Minibinder variants against a flavin reductase

The starting design was a helical minibinder of 66 residues, modelled against a flavin reductase from an Acidimicrobiales bacterium. All structures and binding outcomes described here were predicted by computer, not measured.

Target sequence: MEDGAGPLTERSDYALYVVTATGRSGRRSGCLAGFVTQCSIEPVRFIVCVSKVNQTFETVEEASALALHLLGRDQHDLASLFGEATGDEVDKFAHCEWAPGTTGAPVLAACAAWVEATIDDRFDVGDHRAHLVSPVTGGAGAYAGVLTFQEARGLSPGHPAS

Starting binder: DEELREARERAREFRRFARRFLRERGVDPVALFMEVEMVASRRGEIPRTPEEARRALEEILEEYRR

The two are predicted to dock like this:
Amino acid sequence: MEDGAGPLTERSDYALYVVTATGRSGRRSGCLAGFVTQCSIEPVRFIVCVSKVNQTFETVEEASALALHLLGRDQHDLASLFGEATGDEVDKFAHCEWAPGTTGAPVLAACAAWVEATIDDRFDVGDHRAHLVSPVTGGAGAYAGVLTFQEARGLSPGHPAS
Amino acid sequence: DEELREARERAREFRRFARRFLRERGVDPVALFMEVEMVASRRGEIPRTPEEARRALEEILEEYRR
Repeated sequence: MEDGAGPLTERSDYALYVVTATGRSGRRSGCLAGFVTQCSIEPVRFIVCVSKVNQTFETVEEASALALHLLGRDQHDLASLFGEATGDEVDKFAHCEWAPGTTGAPVLAACAAWVEATIDDRFDVGDHRAHLVSPVTGGAGAYAGVLTFQEARGLSPGHPAS
Repeated sequence: DEELREARERAREFRRFARRFLRERGVDPVALFMEVEMVASRRGEIPRTPEEARRALEEILEEYRR
């Protein structure tokens, strides 16, 4: 049965992010994410949704904090790494520059912008769980524009005609 | 939860198949990341066989190229 959401989900645009966490066991995990939004200005808060069937989900549920990284237009390789390799097949952290943050979450400091954030609350929203997070520290790398959902799809083949 | 564990394994297998399927056809898997995630995240709809996976990906790819 059609609920009418197709055009909205197909035509909307949003930034792409990498979400990382270190669980209580010391396991590091990360994934590409698009269902992320700022949801409060004062205090600054974000909602970060992670699929319940993503390997990163288990790590995020063990963790008290996560790192959220905005991908720049020039960071397709990170999007490919965290979006293509999942679970225990590839150690993604052997293929990118990262360091443990003050919360223990892995930080990819070269991303366009990033925060480490505490996880304040969790909500089941269907096949994903939403995480309400509060930034505690952050930084920024070189900025060359934001990698978005629509740009990654090639609906605008990465560049205006120039 | 045994059901969730099995769903994660099927999702992992589907994502791997999708990556290979798309690359073999000259399509960057990042371009269709969210469409693949939509299939992989719906527990009862995760393809259980290579034929089901291929059909799902052919539909995604057909829509992408339209």

On the binder's first helix, R8 reached target K52, V53 and E58, while R19 and R23 met target E84. The second helix set F33 against target L32 and G83, M34 against target F35 and F149, and A31 and E35 beside target R153. Binder Y64, on the third helix, also met that arginine. Each variant was made from the running best and compared with it.

R8I + Y64V weakened predicted binding, and no reliable placement emerged. Binder R8 had formed a salt bridge with target E58 and a hydrogen bond to the backbone of target K52, while binder Y64 had bonded to the backbone of target R153. Neither aliphatic side chain could make such bonds, so either loss may have mattered. The pair was dropped.

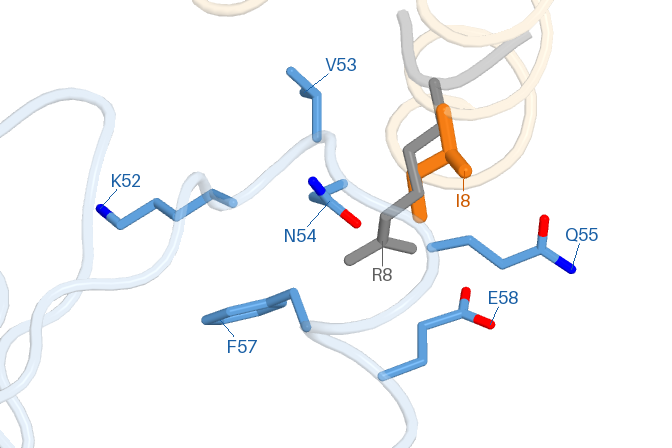
R8I near target K52, V53 and E58, with the old side chain gray, the new one orange and target residues blue. Here and below, any dashes link polar atoms that lie close in one sampled model; the text goes by what most predictions agree on, which may be fewer bonds.

P29Y + F33W made computed binding go up sharply and became the running best. On the second helix, Y29 kept the proline's contact with target E84 and added G83. W33 retained target L32 and G83 and also reached L16 and A33. The larger rings probably covered more nonpolar surface and backbone, outweighing the lost salt bridge between binder R23 and target E84, though their shares could not be separated.

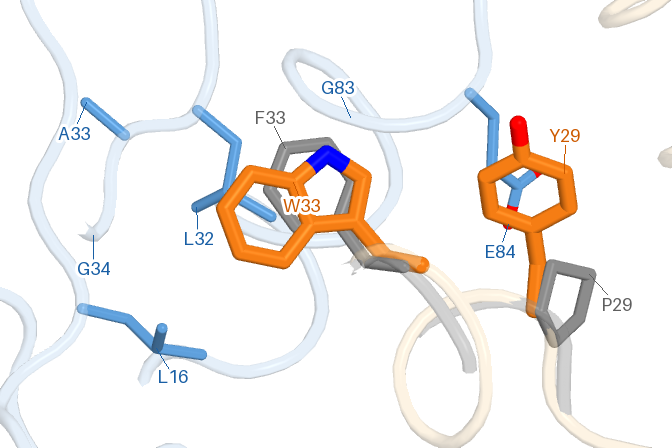
P29Y and F33W with target L16, L32, A33, G83 and E84.

A11F + R12Q left predicted affinity about level and was not kept. On the first helix, F11 rested on target V53 as alanine had, and Q12 traded a salt bridge with target D88 for a hydrogen bond to target Q55. Binder S41 lost its bond to target S51, and binder R43 left target V53.

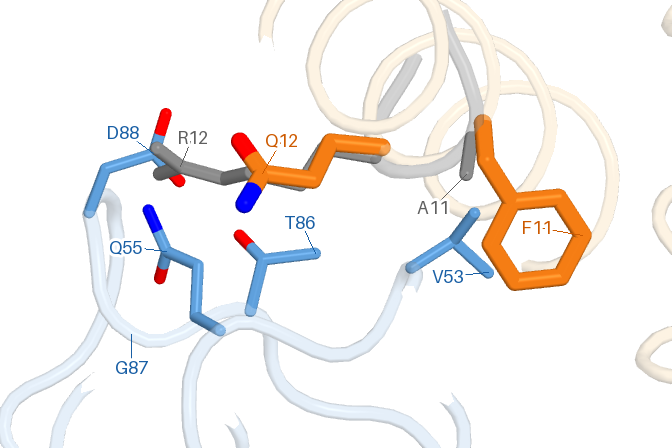
A11F and R12Q with target V53, Q55 and D88.

With R65Y + R66N, the modelled interaction was essentially unchanged, and the running best stood. R65 had only grazed target H159 and P160, and Y65 lay against target G158. Binder position 66 had no lasting contact either way, suggesting that this tail contributed little.

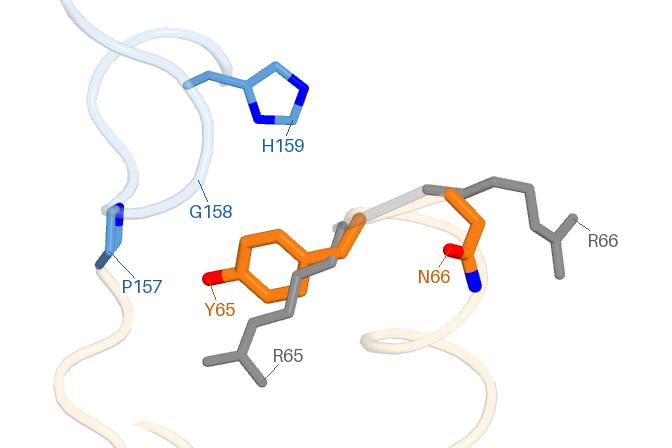
R65Y and R66N near target P157, G158 and H159.

Predicted binding was much weaker for R15M + A31I, which had no dependable pose and was discarded. Methionine could not reproduce the hydrogen bond from binder R15 to the backbone of target V53. Binder A31 had sat against target R153 and S156, where a branched side chain may not have fitted.

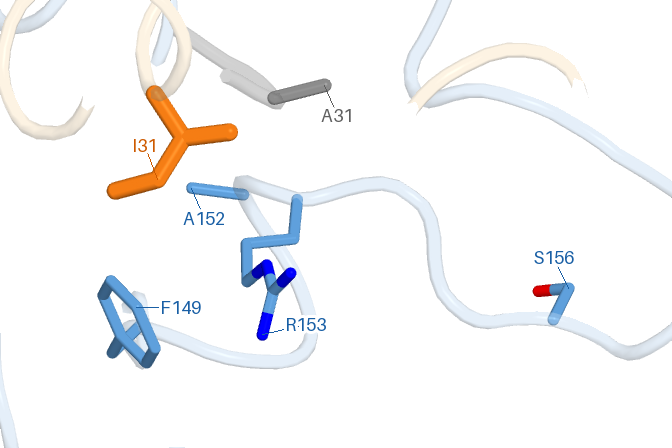
A31I beside target A152, R153 and S156.

A31P + S41Q sent computed binding far down and was set aside, with the binder's position left uncertain. Proline could have distorted the second helix beside target R153. Further along that helix, the longer glutamine may have disrupted a site where serine had bonded to target S51 and touched target D127.

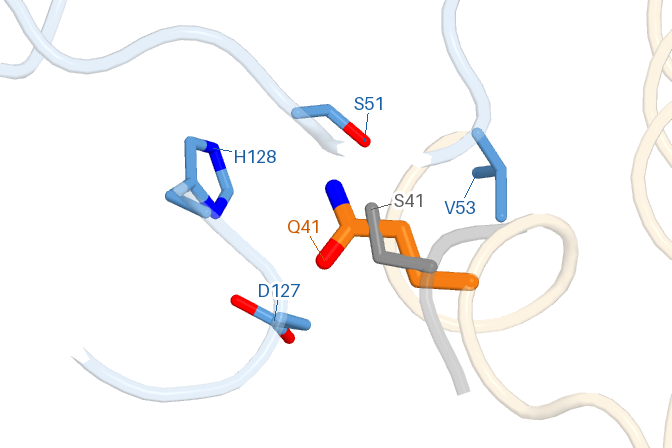
S41Q near target S51 and D127.

R12T + A40L raised predicted affinity and became the running best. T12 gave up the salt bridge with target D88 and hydrogen-bonded to target Q55, which binder R8 now touched too. L40, like the alanine before it, only brushed target V53, and binder S41 lost its bond to target S51. Since Q12 had also reached target Q55 without a gain, the contacts did not fully explain the improvement.

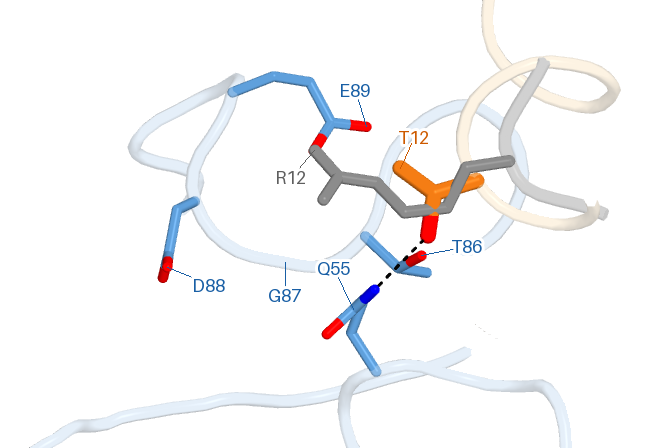
R12T among target Q55, T86 and D88.

The modelled interaction got weaker with A7I + R8F, so neither replacement was kept. Binder position 7 still hardly met target V53. F8 lay on target V53 and Q55 but lacked the arginine's bond to the K52 backbone and its salt bridge to E58. Binder L4 and R43 also lost contacts, although R16 gained a salt bridge with target D88. Together with the R8I variant, this suggested that nonpolar packing could not stand in for the arginine's polar bonds.

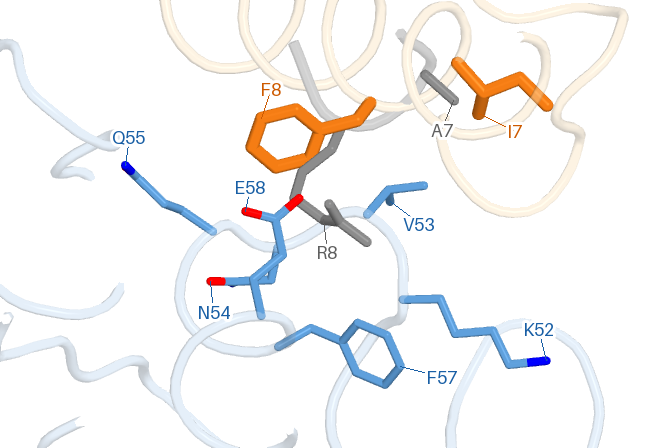
A7I and R8F with target K52, V53, Q55 and E58.

For A7G + E35V, predicted affinity fell steeply; the binder could not be placed with confidence, and the variant was dropped. Valine removed the salt bridge from binder E35 to target R153. Position 7 had scarcely touched the target, but glycine there may have loosened the first helix.

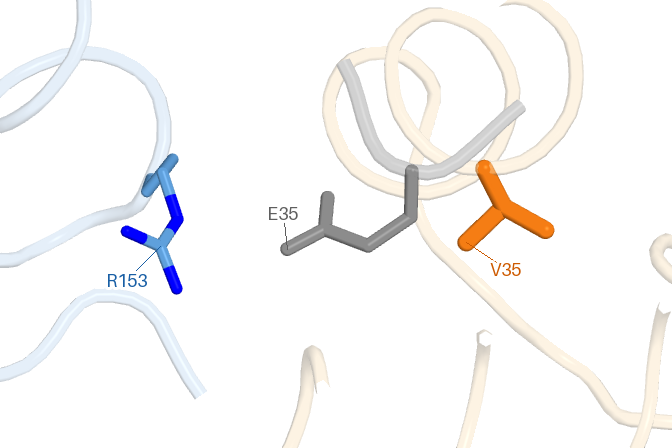
E35V beside target R153.

Y29H + E35Y made predicted binding much weaker and was also discarded, again without a trustworthy pose. Histidine offered a smaller, more polar ring where binder Y29 had covered target G83 and E84, and tyrosine put uncharged bulk beside target R153. Either could have been responsible.

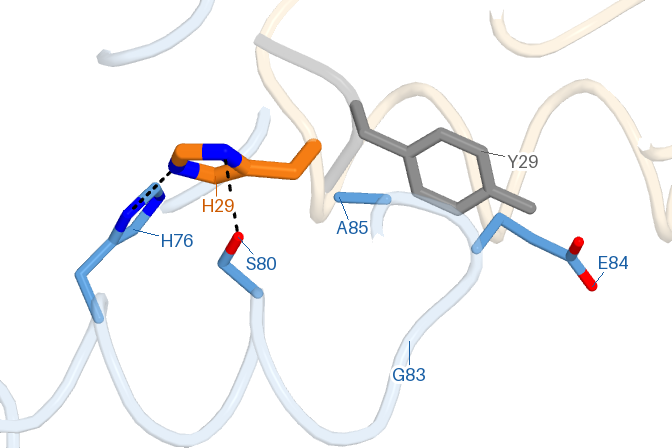
Y29H near target S80, G83 and E84.

Computed binding held roughly steady with D28P + E35T, which was not carried forward. In the loop before the second helix, P28 exchanged a hydrogen bond to target H76 for packing against target L155. T35 made no persistent contact, and binder V30 left target H76, but the backbones of binder Y29 and V30 gained hydrogen bonds to target S80. The salt bridge to target R153 was apparently dispensable here, perhaps because these bonds compensated.

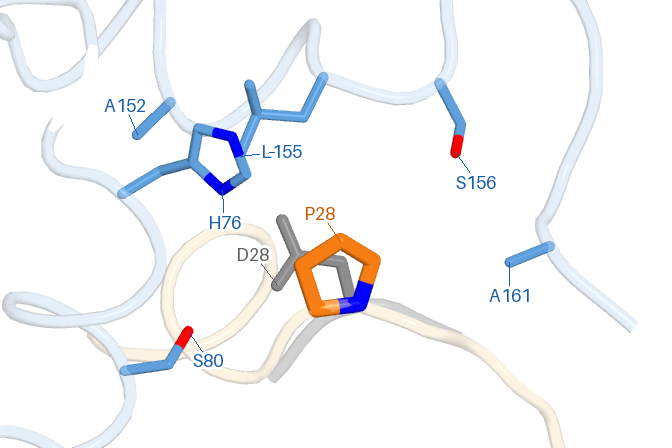
D28P with target H76, S80 and L155.

A11F + R19Y weakened the modelled interaction greatly and was rejected. F11 again lay on target V53, and binder R43 again lost that contact. On the first helix, Y19 touched target A85 instead of E84. Because A11F had been tolerated alongside R12Q, the tyrosine was the likelier cause, though the running best had changed since then.

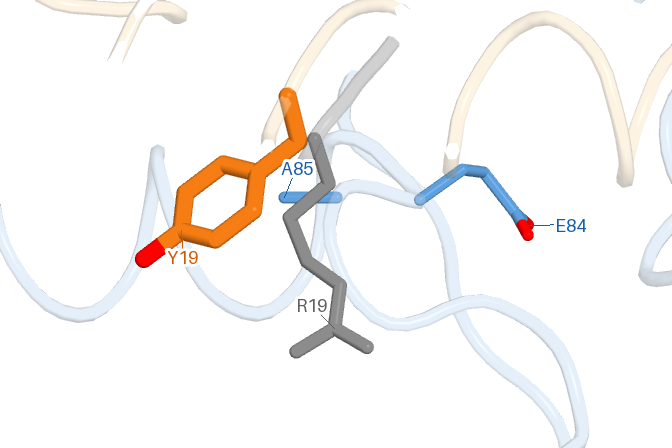
R19Y beside target E84 and A85.

Predicted affinity dropped heavily with A11L + A31R, which gave no convincing pose and was not kept. Leucine added bulk where binder A11 had met target V53, while R31 brought a long, positive side chain up to target R153. Crowding and repulsion at binder position 31 were plausible, as even phenylalanine had once been accommodated at position 11.

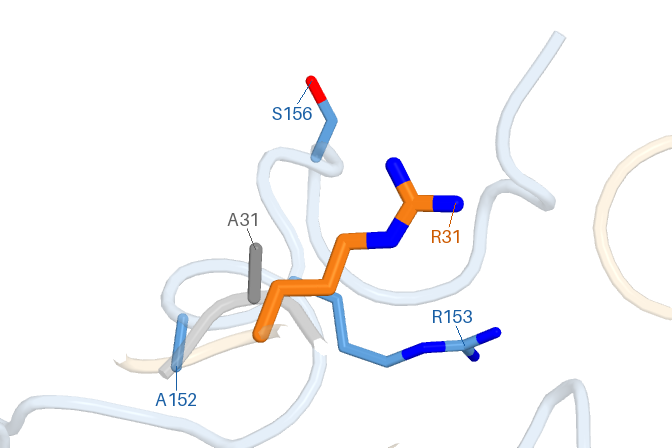
A31R beside target A152, R153 and S156.

T12E + R19L made predicted binding stronger and became the running best. E12 moved its hydrogen bond from target Q55 to T86. L19 kept the packing against target E84 that Y19 had lost, suggesting that this site needed a suitable shape more than a positive charge. Neither replacement was tested alone.

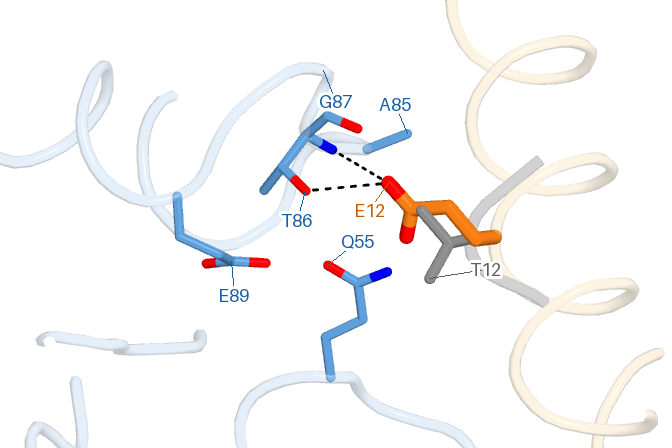
T12E among target Q55, A85 and T86.

With Y29K + R43D, computed binding went down a long way, and the running best stayed. K29 still touched target E84 but no longer G83. D43, in the loop after the second helix, lost the arginine's packing on target V53. A new hydrogen bond from binder S41 to target D127 evidently did not offset these changes.

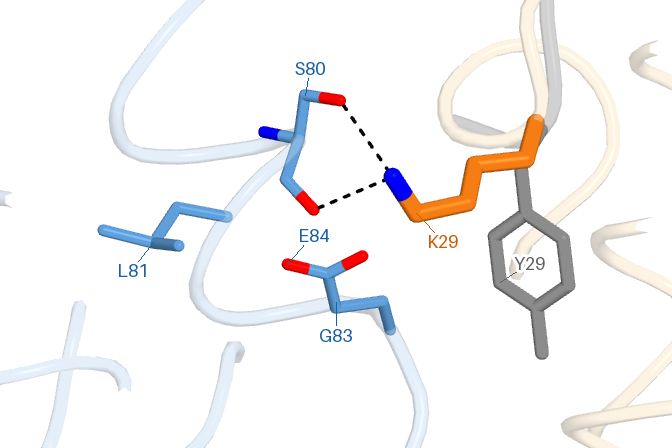
Y29K near target G83 and E84.

E12D + W33R produced a much weaker modelled interaction and was dropped. D12 still touched target T86 but bonded to Q55. R33 bonded to the backbone of target L32 while losing L16 and A33. Placing a charge on this nonpolar patch was the likelier problem, and new contacts from binder S41 and Y64 did not rescue the variant.

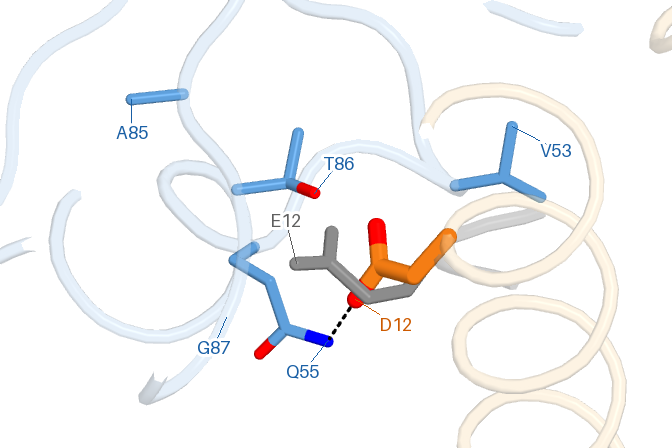
E12D with target Q55 and T86.

Predicted affinity fell sharply for M34Q + E35Q, which was discarded. Q34 remained against target F35 and F149 and added a hydrogen bond to target Y14, but its polar amide probably suited those rings less well than methionine. Q35 lost the salt bridge to target R153, and binder R8 slipped off target N54 and Q55.

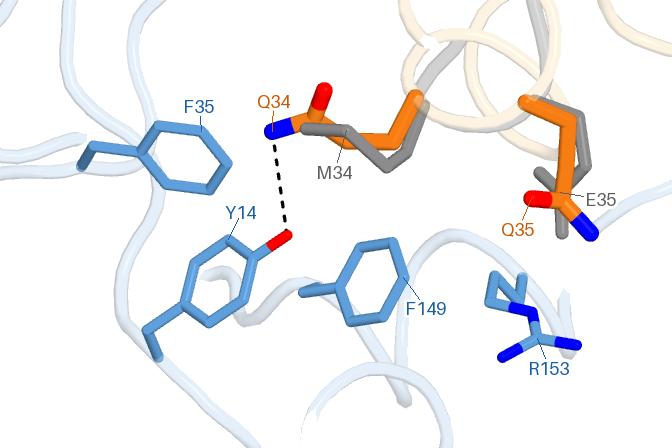
M34Q and E35Q with target Y14, F35, F149 and R153.

The best design overall carried R12E + R19L + P29Y + F33W + A40L. Its interface was modelled with confidence, and its predicted binding was far stronger than that of the starting design.

Final binder: DEELREARERAEEFRRFALRFLRERGVDYVALWMEVEMVLSRRGEIPRTPEEARRALEEILEEYRR

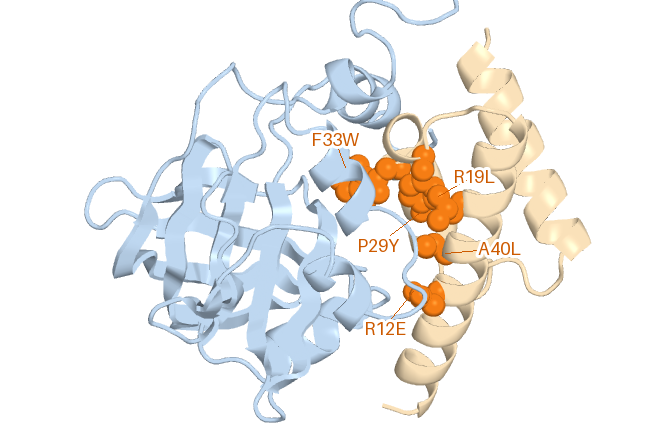
The final complex, with the target pale blue, the binder pale orange and side chains that differ from the start shown as orange spheres.

Because replacements always came in pairs, the preferences at single positions remain inferences. On the second helix, the predictions favored large aromatics, with tyrosine at 29 over target G83 and E84 and tryptophan at 33 against target L16, L32 and A33. They also favored methionine at 34 beside target F35 and F149, and a small alanine at 31 next to target R153. Glutamate at 35 was the safest partner for that arginine, although threonine was tolerated alongside D28P.

On the first helix, the predictions favored arginine at 8 for target K52 and E58, glutamate at 12 to bond with target T86, and leucine at 19 against target E84. Arginines at binder positions 15 and 43, both meeting target V53, and tyrosine at 64 also appeared worth keeping. The predictions argued against nonpolar residues at 8, tyrosine at 19, bulk or proline at 31, and charged or more polar replacements at 29, 33 and 34.